Reading a nanobody interface with ribosomal protein bL17

The target is large ribosomal subunit protein bL17 from Lawsonia intracellularis: MRHKNSGKKLNRTPSHRKALFRNMANELIKHGKICTTETKAKELRRIVEPLITLALRNDLHSRRLAFQSMGDHQLVKHLFNNVAPAFVNVPGGYTRITRLALRRKGDCAPMAMIEFTCQKIDEKSI

The starting binder is a nanobody: QVQLQESGGGLVQAGGSLRLSCAVSGSDLDYVLVGWYRQAPGKQREFVASINAGGNTYYRDSVKGRFTISRDNAKNTVYLQMNSLKPEDTAVYYCNARMTPRGNPYALHAYWGQGTQVTVSS

Computed backbone of the complex, before any changes:
Amino acid sequence: MRHKNSGKKLNRTPSHRKALFRNMANELIKHGKICTTETKAKELRRIVEPLITLALRNDLHSRRLAFQSMGDHQLVKHLFNNVAPAFVNVPGGYTRITRLALRRKGDCAPMAMIEFTCQKIDEKSI
Amino acid sequence: QVQLQESGGGLVQAGGSLRLSCAVSGSDLDYVLVGWYRQAPGKQREFVASINAGGNTYYRDSVKGRFTISRDNAKNTVYLQMNSLKPEDTAVYYCNARMTPRGNPYALHAYWGQGTQVTVSS
């Protein structure tokens, strides 16, 4: 009888979905952009932008909440020290989703790139 | 209803000092980042300085070393100490607060003050 390896399309348990999006958020924070399906990119934005807000606050409670979500001390440090400062003078919209012409083989899912809109504190402020 | 009360603007001679205040009131919100922007006549509004809830400070390069942003959490007030003022610093200074509801760090809101005039004469 099949068990935990049954069906690659059975990635819908709350625990598996949470781990998938945690890993994707960590990859985005680490690399500044990733490619995925458009549906996943939209959901990933809802997870990552609050992490940027926490890092902009940069108090002890915010660091604890970020670690609970990310599970990786060095990536939390990277988020707080290197990623979030680029958004200090940006009123909102920390990520951008761009549709790609490329489609995933198999199911032809629409692909997109999600990326941070800023990379450093920019002296050209609004 | 959130209110930002700015004060401390005025006329000062070059080389002088002013201290701007931004008092934030009337809310069940946690601030994320509070700061100052300025706009001179005929120019775009520009970032000056900000301070976050964790106490980190950020400055426009042209004001580093001359301006100091700080806060008083008991009074829920953010200050901008402006020293060695130059005529180029003449502008309307606006307070901006980016805040979230208490217990919900995901719902970021931004609020602006009405502005306070700073005029630096030669």

The site on the target combines helical residues, including Pro50, Thr53, Leu54, Leu56, Arg57, Leu65, Phe87 and Val88, with loop residues such as Asn58, Asn89, Val90, Pro91 and Tyr94. Numbering is sequential along each chain, not by an antibody scheme. All structures and binding effects here are computed, not measured. Each design mutates the incumbent, the best binder so far, and is compared with it.

1. Would glutamate in place of binder Leu33, aspartate in place of Asn52 and tryptophan in place of Tyr106 help or hurt the interaction? Result: Hurt, badly, in the prediction. In the incumbent, Leu33 (CDR1) packs on target Val88, Asn52 (CDR2) hydrogen-bonds to the target's Leu56 backbone, and Tyr106 (CDR3) rests on target Pro50. The variant has no reliable placement. Charge beside a valine and loss of a hydrogen-bond donor are plausible costs, but no mutation is isolated.

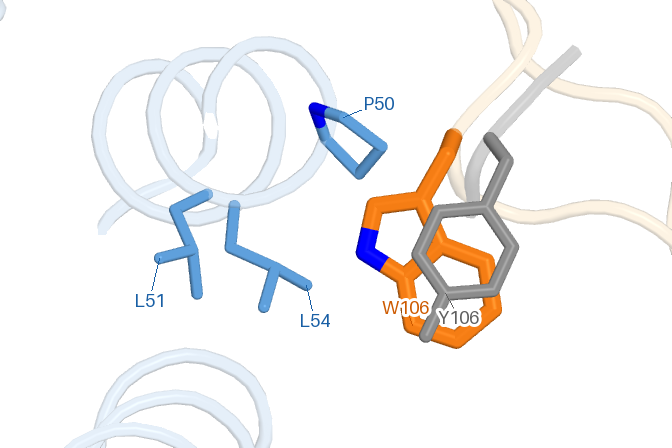
Tryptophan in place of Tyr106, laid onto the earlier pose near target Pro50, Leu51 and Leu54, with the old side chain gray, the new one orange and target residues blue. The close-ups each come from a single predicted structure, whose polar contacts are dashed; the description keeps to bonds found in a majority of the models.

2. Do serine in place of binder Gly54, glutamine in place of Tyr58 and lysine in place of Pro105 push affinity up or down? Result: Far down, as predicted. Gly54 in CDR2 makes a backbone-to-backbone hydrogen bond with target Arg57, Tyr58 covers target Val88, and Pro105 in CDR3 grazes target Thr53 and Leu54. No trustworthy complex emerges, and any of the three could be responsible.

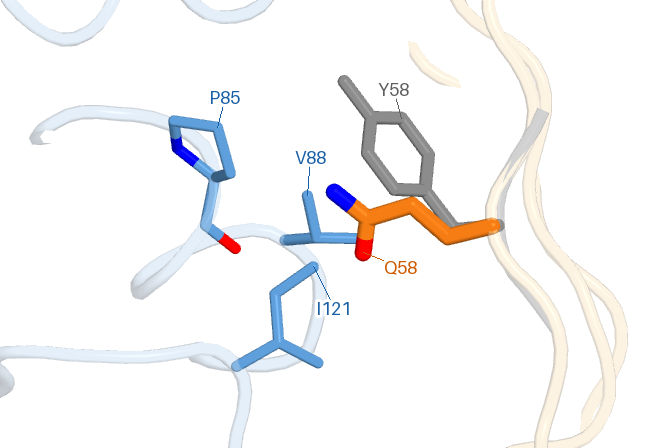
Glutamine in place of Tyr58, laid onto the earlier pose near target Pro85, Val88 and Ile121.

3. Does glycine in place of binder Leu33 undermine what the incumbent does well? Result: Yes, severely, in the model. Glycine has no side chain to lay against target Val88, and the binding position becomes uncertain. Leucine's hydrophobic bulk probably matters, though glycine may also loosen the loop.

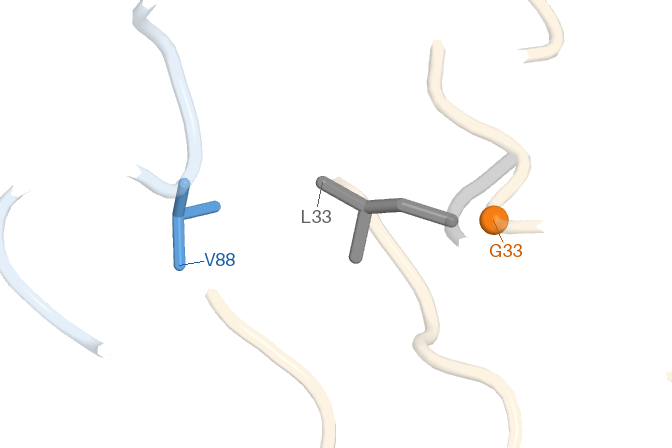
Glycine in place of Leu33, laid onto the earlier pose near target Val88.

4. Would arginine in place of binder Tyr58 help or hurt? Result: It is predicted to hurt. The ring that packs on target Val88 gives way to a flexible, charged chain, and no dependable pose is found. This nonpolar spot seems to prefer an aromatic face.

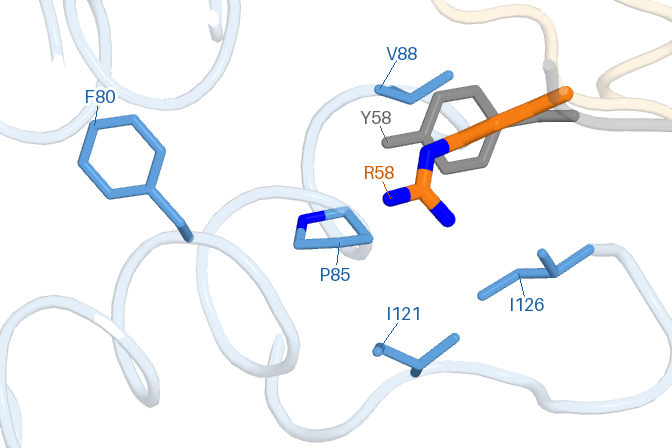
Arginine in place of Tyr58, with target Phe80, Pro85, Val88, Ile121 and Ile126.

5. Which way does tryptophan in place of binder Val32 move affinity? Result: Down, by the computation. This CDR1 valine nestles against target Thr53, Leu56 and Arg57, whereas the variant cannot be placed with confidence. The space probably suits a compact side chain better than a double ring.

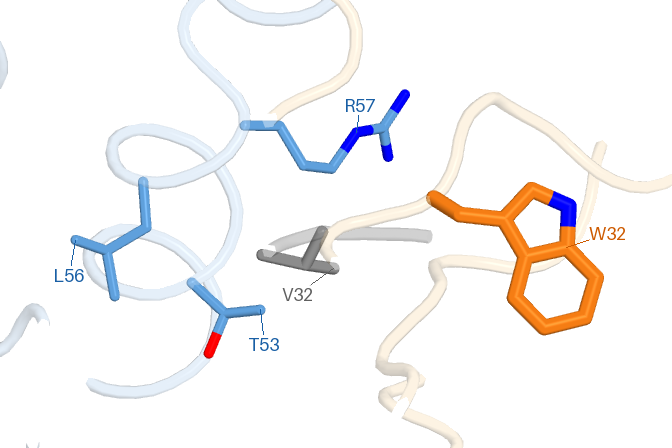
Tryptophan in place of Val32, with target Thr53, Leu56 and Arg57.

6. Does leucine in place of binder Tyr106 undermine the interaction? Result: No, it is predicted to keep pace. Leucine retains the packing on target Pro50 and also reaches Leu54, suggesting that this patch needs nonpolar cover more than tyrosine's hydroxyl. With no gain, the starting design remains the incumbent.

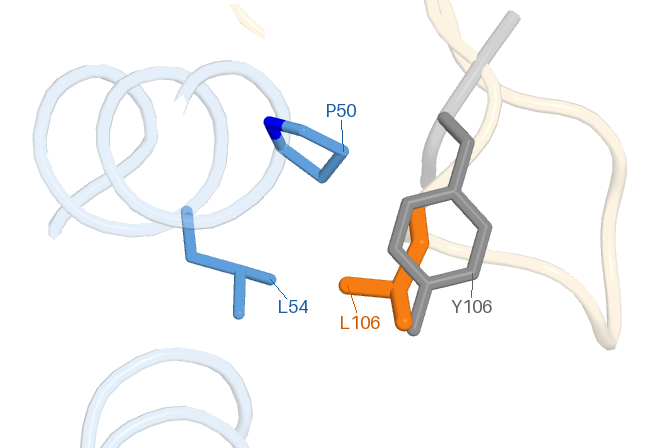
Leucine in place of Tyr106, with target Pro50 and Leu54.

7. Would valine in place of binder Leu33, tryptophan in place of Asn52 and valine in place of Arg98 help or hurt? Result: Hurt greatly, as modelled. Arg98 in CDR3 hydrogen-bonds to the backbone of target Phe87, Val88 and Val90, which a valine side chain cannot do. The other mutations shorten the side chain facing target Val88 and replace the amide bonded to target Leu56. The pose is unresolved, and the blame cannot be divided.

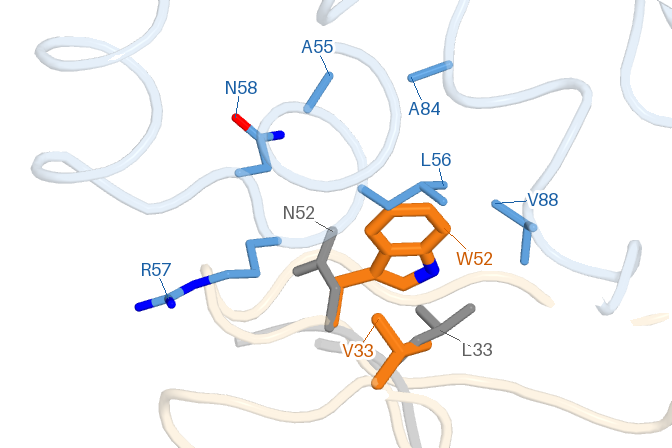
Tryptophan in place of Asn52 and valine in place of Leu33, laid onto the earlier pose near target Leu56, Arg57, Asn58 and Val88.

8. Does serine in place of binder Thr100 push affinity up or down? Result: Up, in the prediction. This CDR3 threonine brushes target Thr53 and Arg57, while serine brushes only Thr53. The contacts do not explain the gain, though shedding a methyl group might ease the loop's fit. Ser100 is carried forward in the new incumbent.

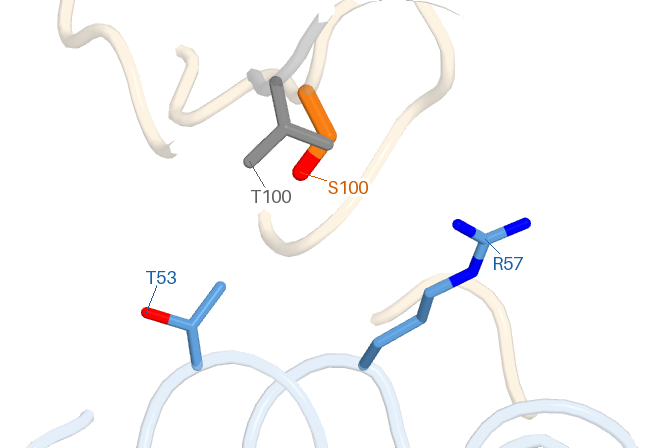
Serine in place of Thr100, with target Thr53 and Arg57.

9. Does leucine in place of binder Ser100 undermine the incumbent? Result: Yes, the predicted loss is large. Leucine packs properly on target Thr53, as binder Val32 now does, while binder Asp30 gains a salt bridge to target Arg57 and binder Arg98 a hydrogen bond to target Tyr94. However, binder Pro105 loses target Leu54 and Leu65, and binder Tyr106 loses Leu54. Bulk here may lever CDR3 off those leucines, which would also fit serine's advantage over threonine.

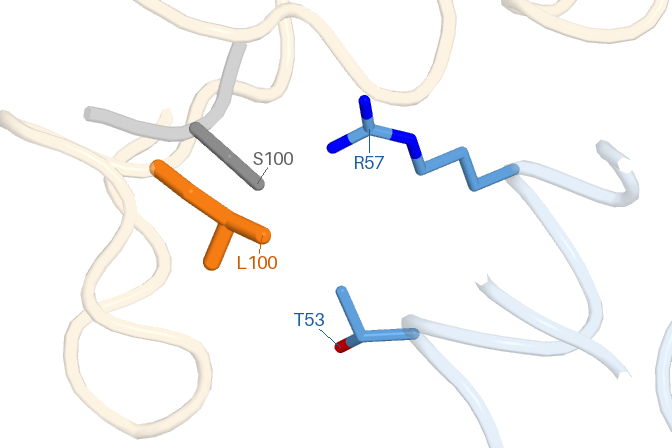
Leucine in place of Ser100, with target Thr53 and Arg57.

10. Would glutamate in place of binder Leu108 help or hurt? Result: It is expected to help. This CDR3 leucine only packs on target Thr53, whereas glutamate packs on and hydrogen-bonds to both Thr53 and Tyr94. Their hydroxyls likely make good partners for a carboxylate. Elsewhere, binder Tyr31 gains a backbone hydrogen bond to target Arg57, binder Val32 packs on Thr53, and binder Arg98 bonds to Tyr94. Glu108 joins Ser100 in the incumbent.

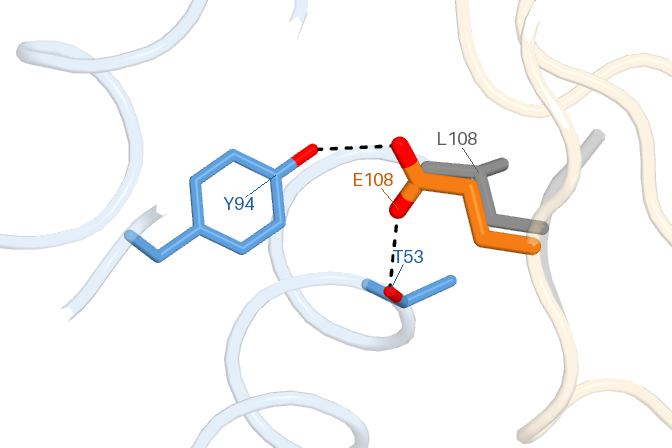
Glutamate in place of Leu108, with target Thr53 and Tyr94.

11. Do valine in place of binder Asp30, tryptophan in place of Tyr58 and isoleucine in place of Ala110 raise or lower affinity? Result: Neither, the model suggests. Position 30 skims target Arg57 either way, tryptophan keeps an aromatic face on target Val88, and Ile110 in CDR3 adds packing on target Pro91. Binder Tyr31 loses its bond to Arg57, and binder Pro105 leaves target Leu54. Gains and losses may cancel, and the incumbent stays.

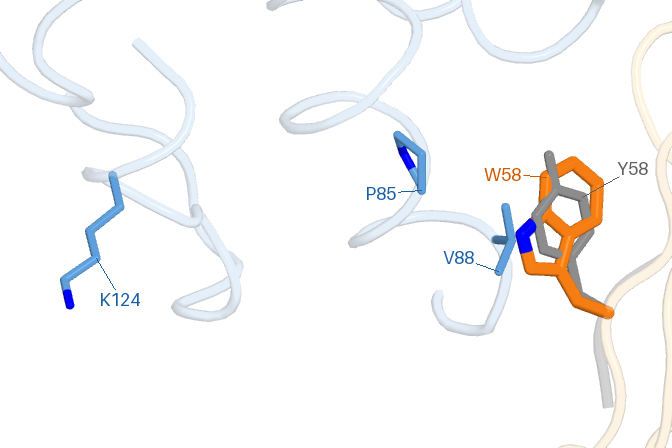
Tryptophan in place of Tyr58, with target Pro85, Val88 and Lys124.

12. Does tyrosine in place of binder His109 undermine the interaction? Result: No, predicted binding stays about level. Neither ring at this CDR3 position has a lasting target contact, which probably explains the indifference. His109 is retained.

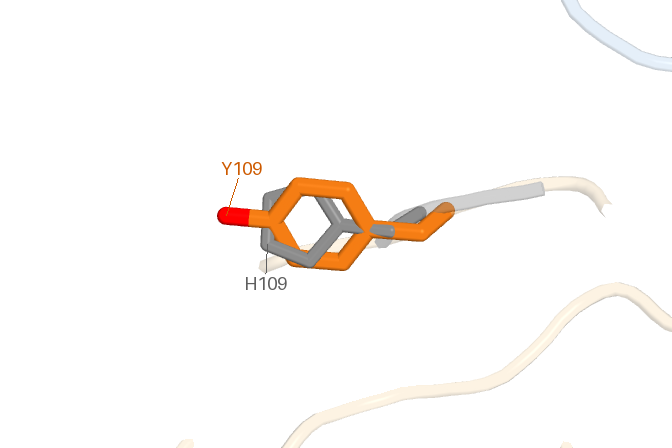
Tyrosine in place of His109, with no target residue close enough to draw.

13. Would lysine in place of binder Arg102 help or hurt? Result: Neither, really, as computed. The swap preserves positive charge at a CDR3 position where neither residue steadily engages the target. Framework Trp112 loses its packing on target Pro91 without evident cost. Arg102 stays.

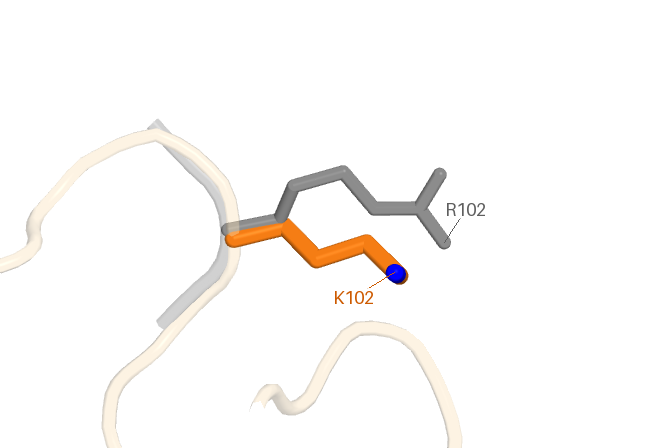
Lysine in place of Arg102, with no target residue close enough to draw.

14. Does arginine in place of binder Gly54 push affinity up or down? Result: Sharply down, in the prediction. Glycine holds its backbone against that of target Arg57, but the variant finds no convincing pose. A side chain may crowd this approach or strain the loop, consistent with the earlier design carrying serine here. Repulsion between the arginines could add to the cost.

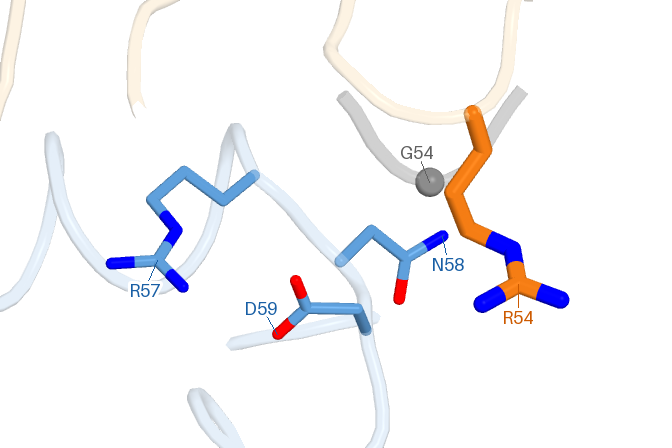
Arginine in place of Gly54, with target Arg57, Asn58 and Asp59.

15. Do proline in place of binder Tyr31, leucine in place of Thr57 and asparagine in place of Ala110 undermine the incumbent? Result: No, they are predicted to build on it. Pro31 in CDR1 trades a backbone hydrogen bond to target Arg57 for a glancing touch. Binder position 57 in CDR2 has no steady contact before or after, and Asn110 newly brushes target Pro91 and Gly92. Framework Tyr37 gains a hydrogen bond to the target's Asn89 backbone. That bond may contribute, but no single mutation can be credited, and all three are kept.

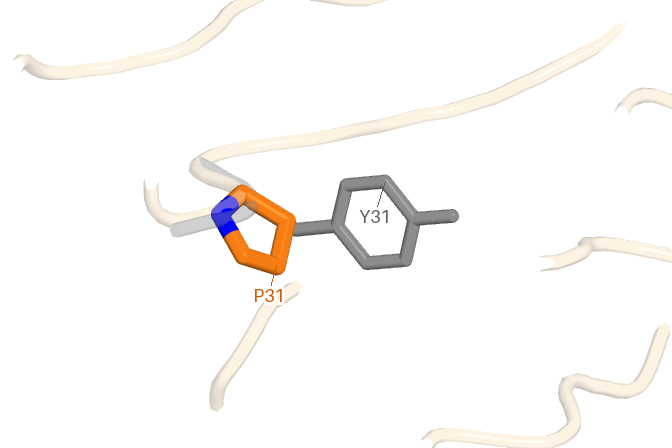
Proline in place of Tyr31, with no target residue close enough to draw.

The best design overall carries Pro31, Leu57, Ser100, Glu108 and Asn110: QVQLQESGGGLVQAGGSLRLSCAVSGSDLDPVLVGWYRQAPGKQREFVASINAGGNLYYRDSVKGRFTISRDNAKNTVYLQMNSLKPEDTAVYYCNARMSPRGNPYAEHNYWGQGTQVTVSS

It is predicted to bind far better than the start, with moderate confidence in its interface.

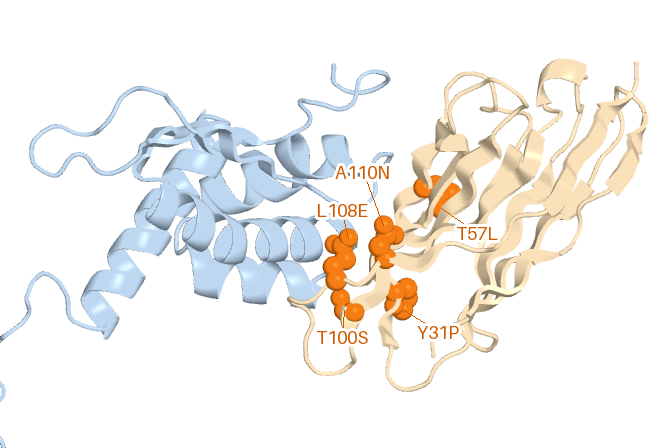
The whole final complex, with the target pale blue, the binder pale orange and side chains that differ from the start as orange spheres.

What does this target want? The predictions favor hydrophobic cover for its Val88, from binder Leu33, framework Phe47 and an aromatic residue at 58. Around target Leu56 and Arg57, they favor compact Val32, hydrogen-bonding Asn52 and glycine at 54. Binder Tyr37 and Arg98 bond to the target backbone between Phe87 and Val90, although Tyr37 is never varied, and Asn52 and Arg98 change only alongside other mutations.

In CDR3, the predictions favor small serine at 100, glutamate at 108 for the hydroxyls of target Thr53 and Tyr94, and Pro105 with tyrosine or leucine at 106 over the target's Pro50 and Leu54 patch. They disfavor bulk at binder positions 32, 54 and 100, removing the side chain at 33, and arginine at 58. Modest swaps at 102 and 109, which lack steady contacts, offer little predicted gain.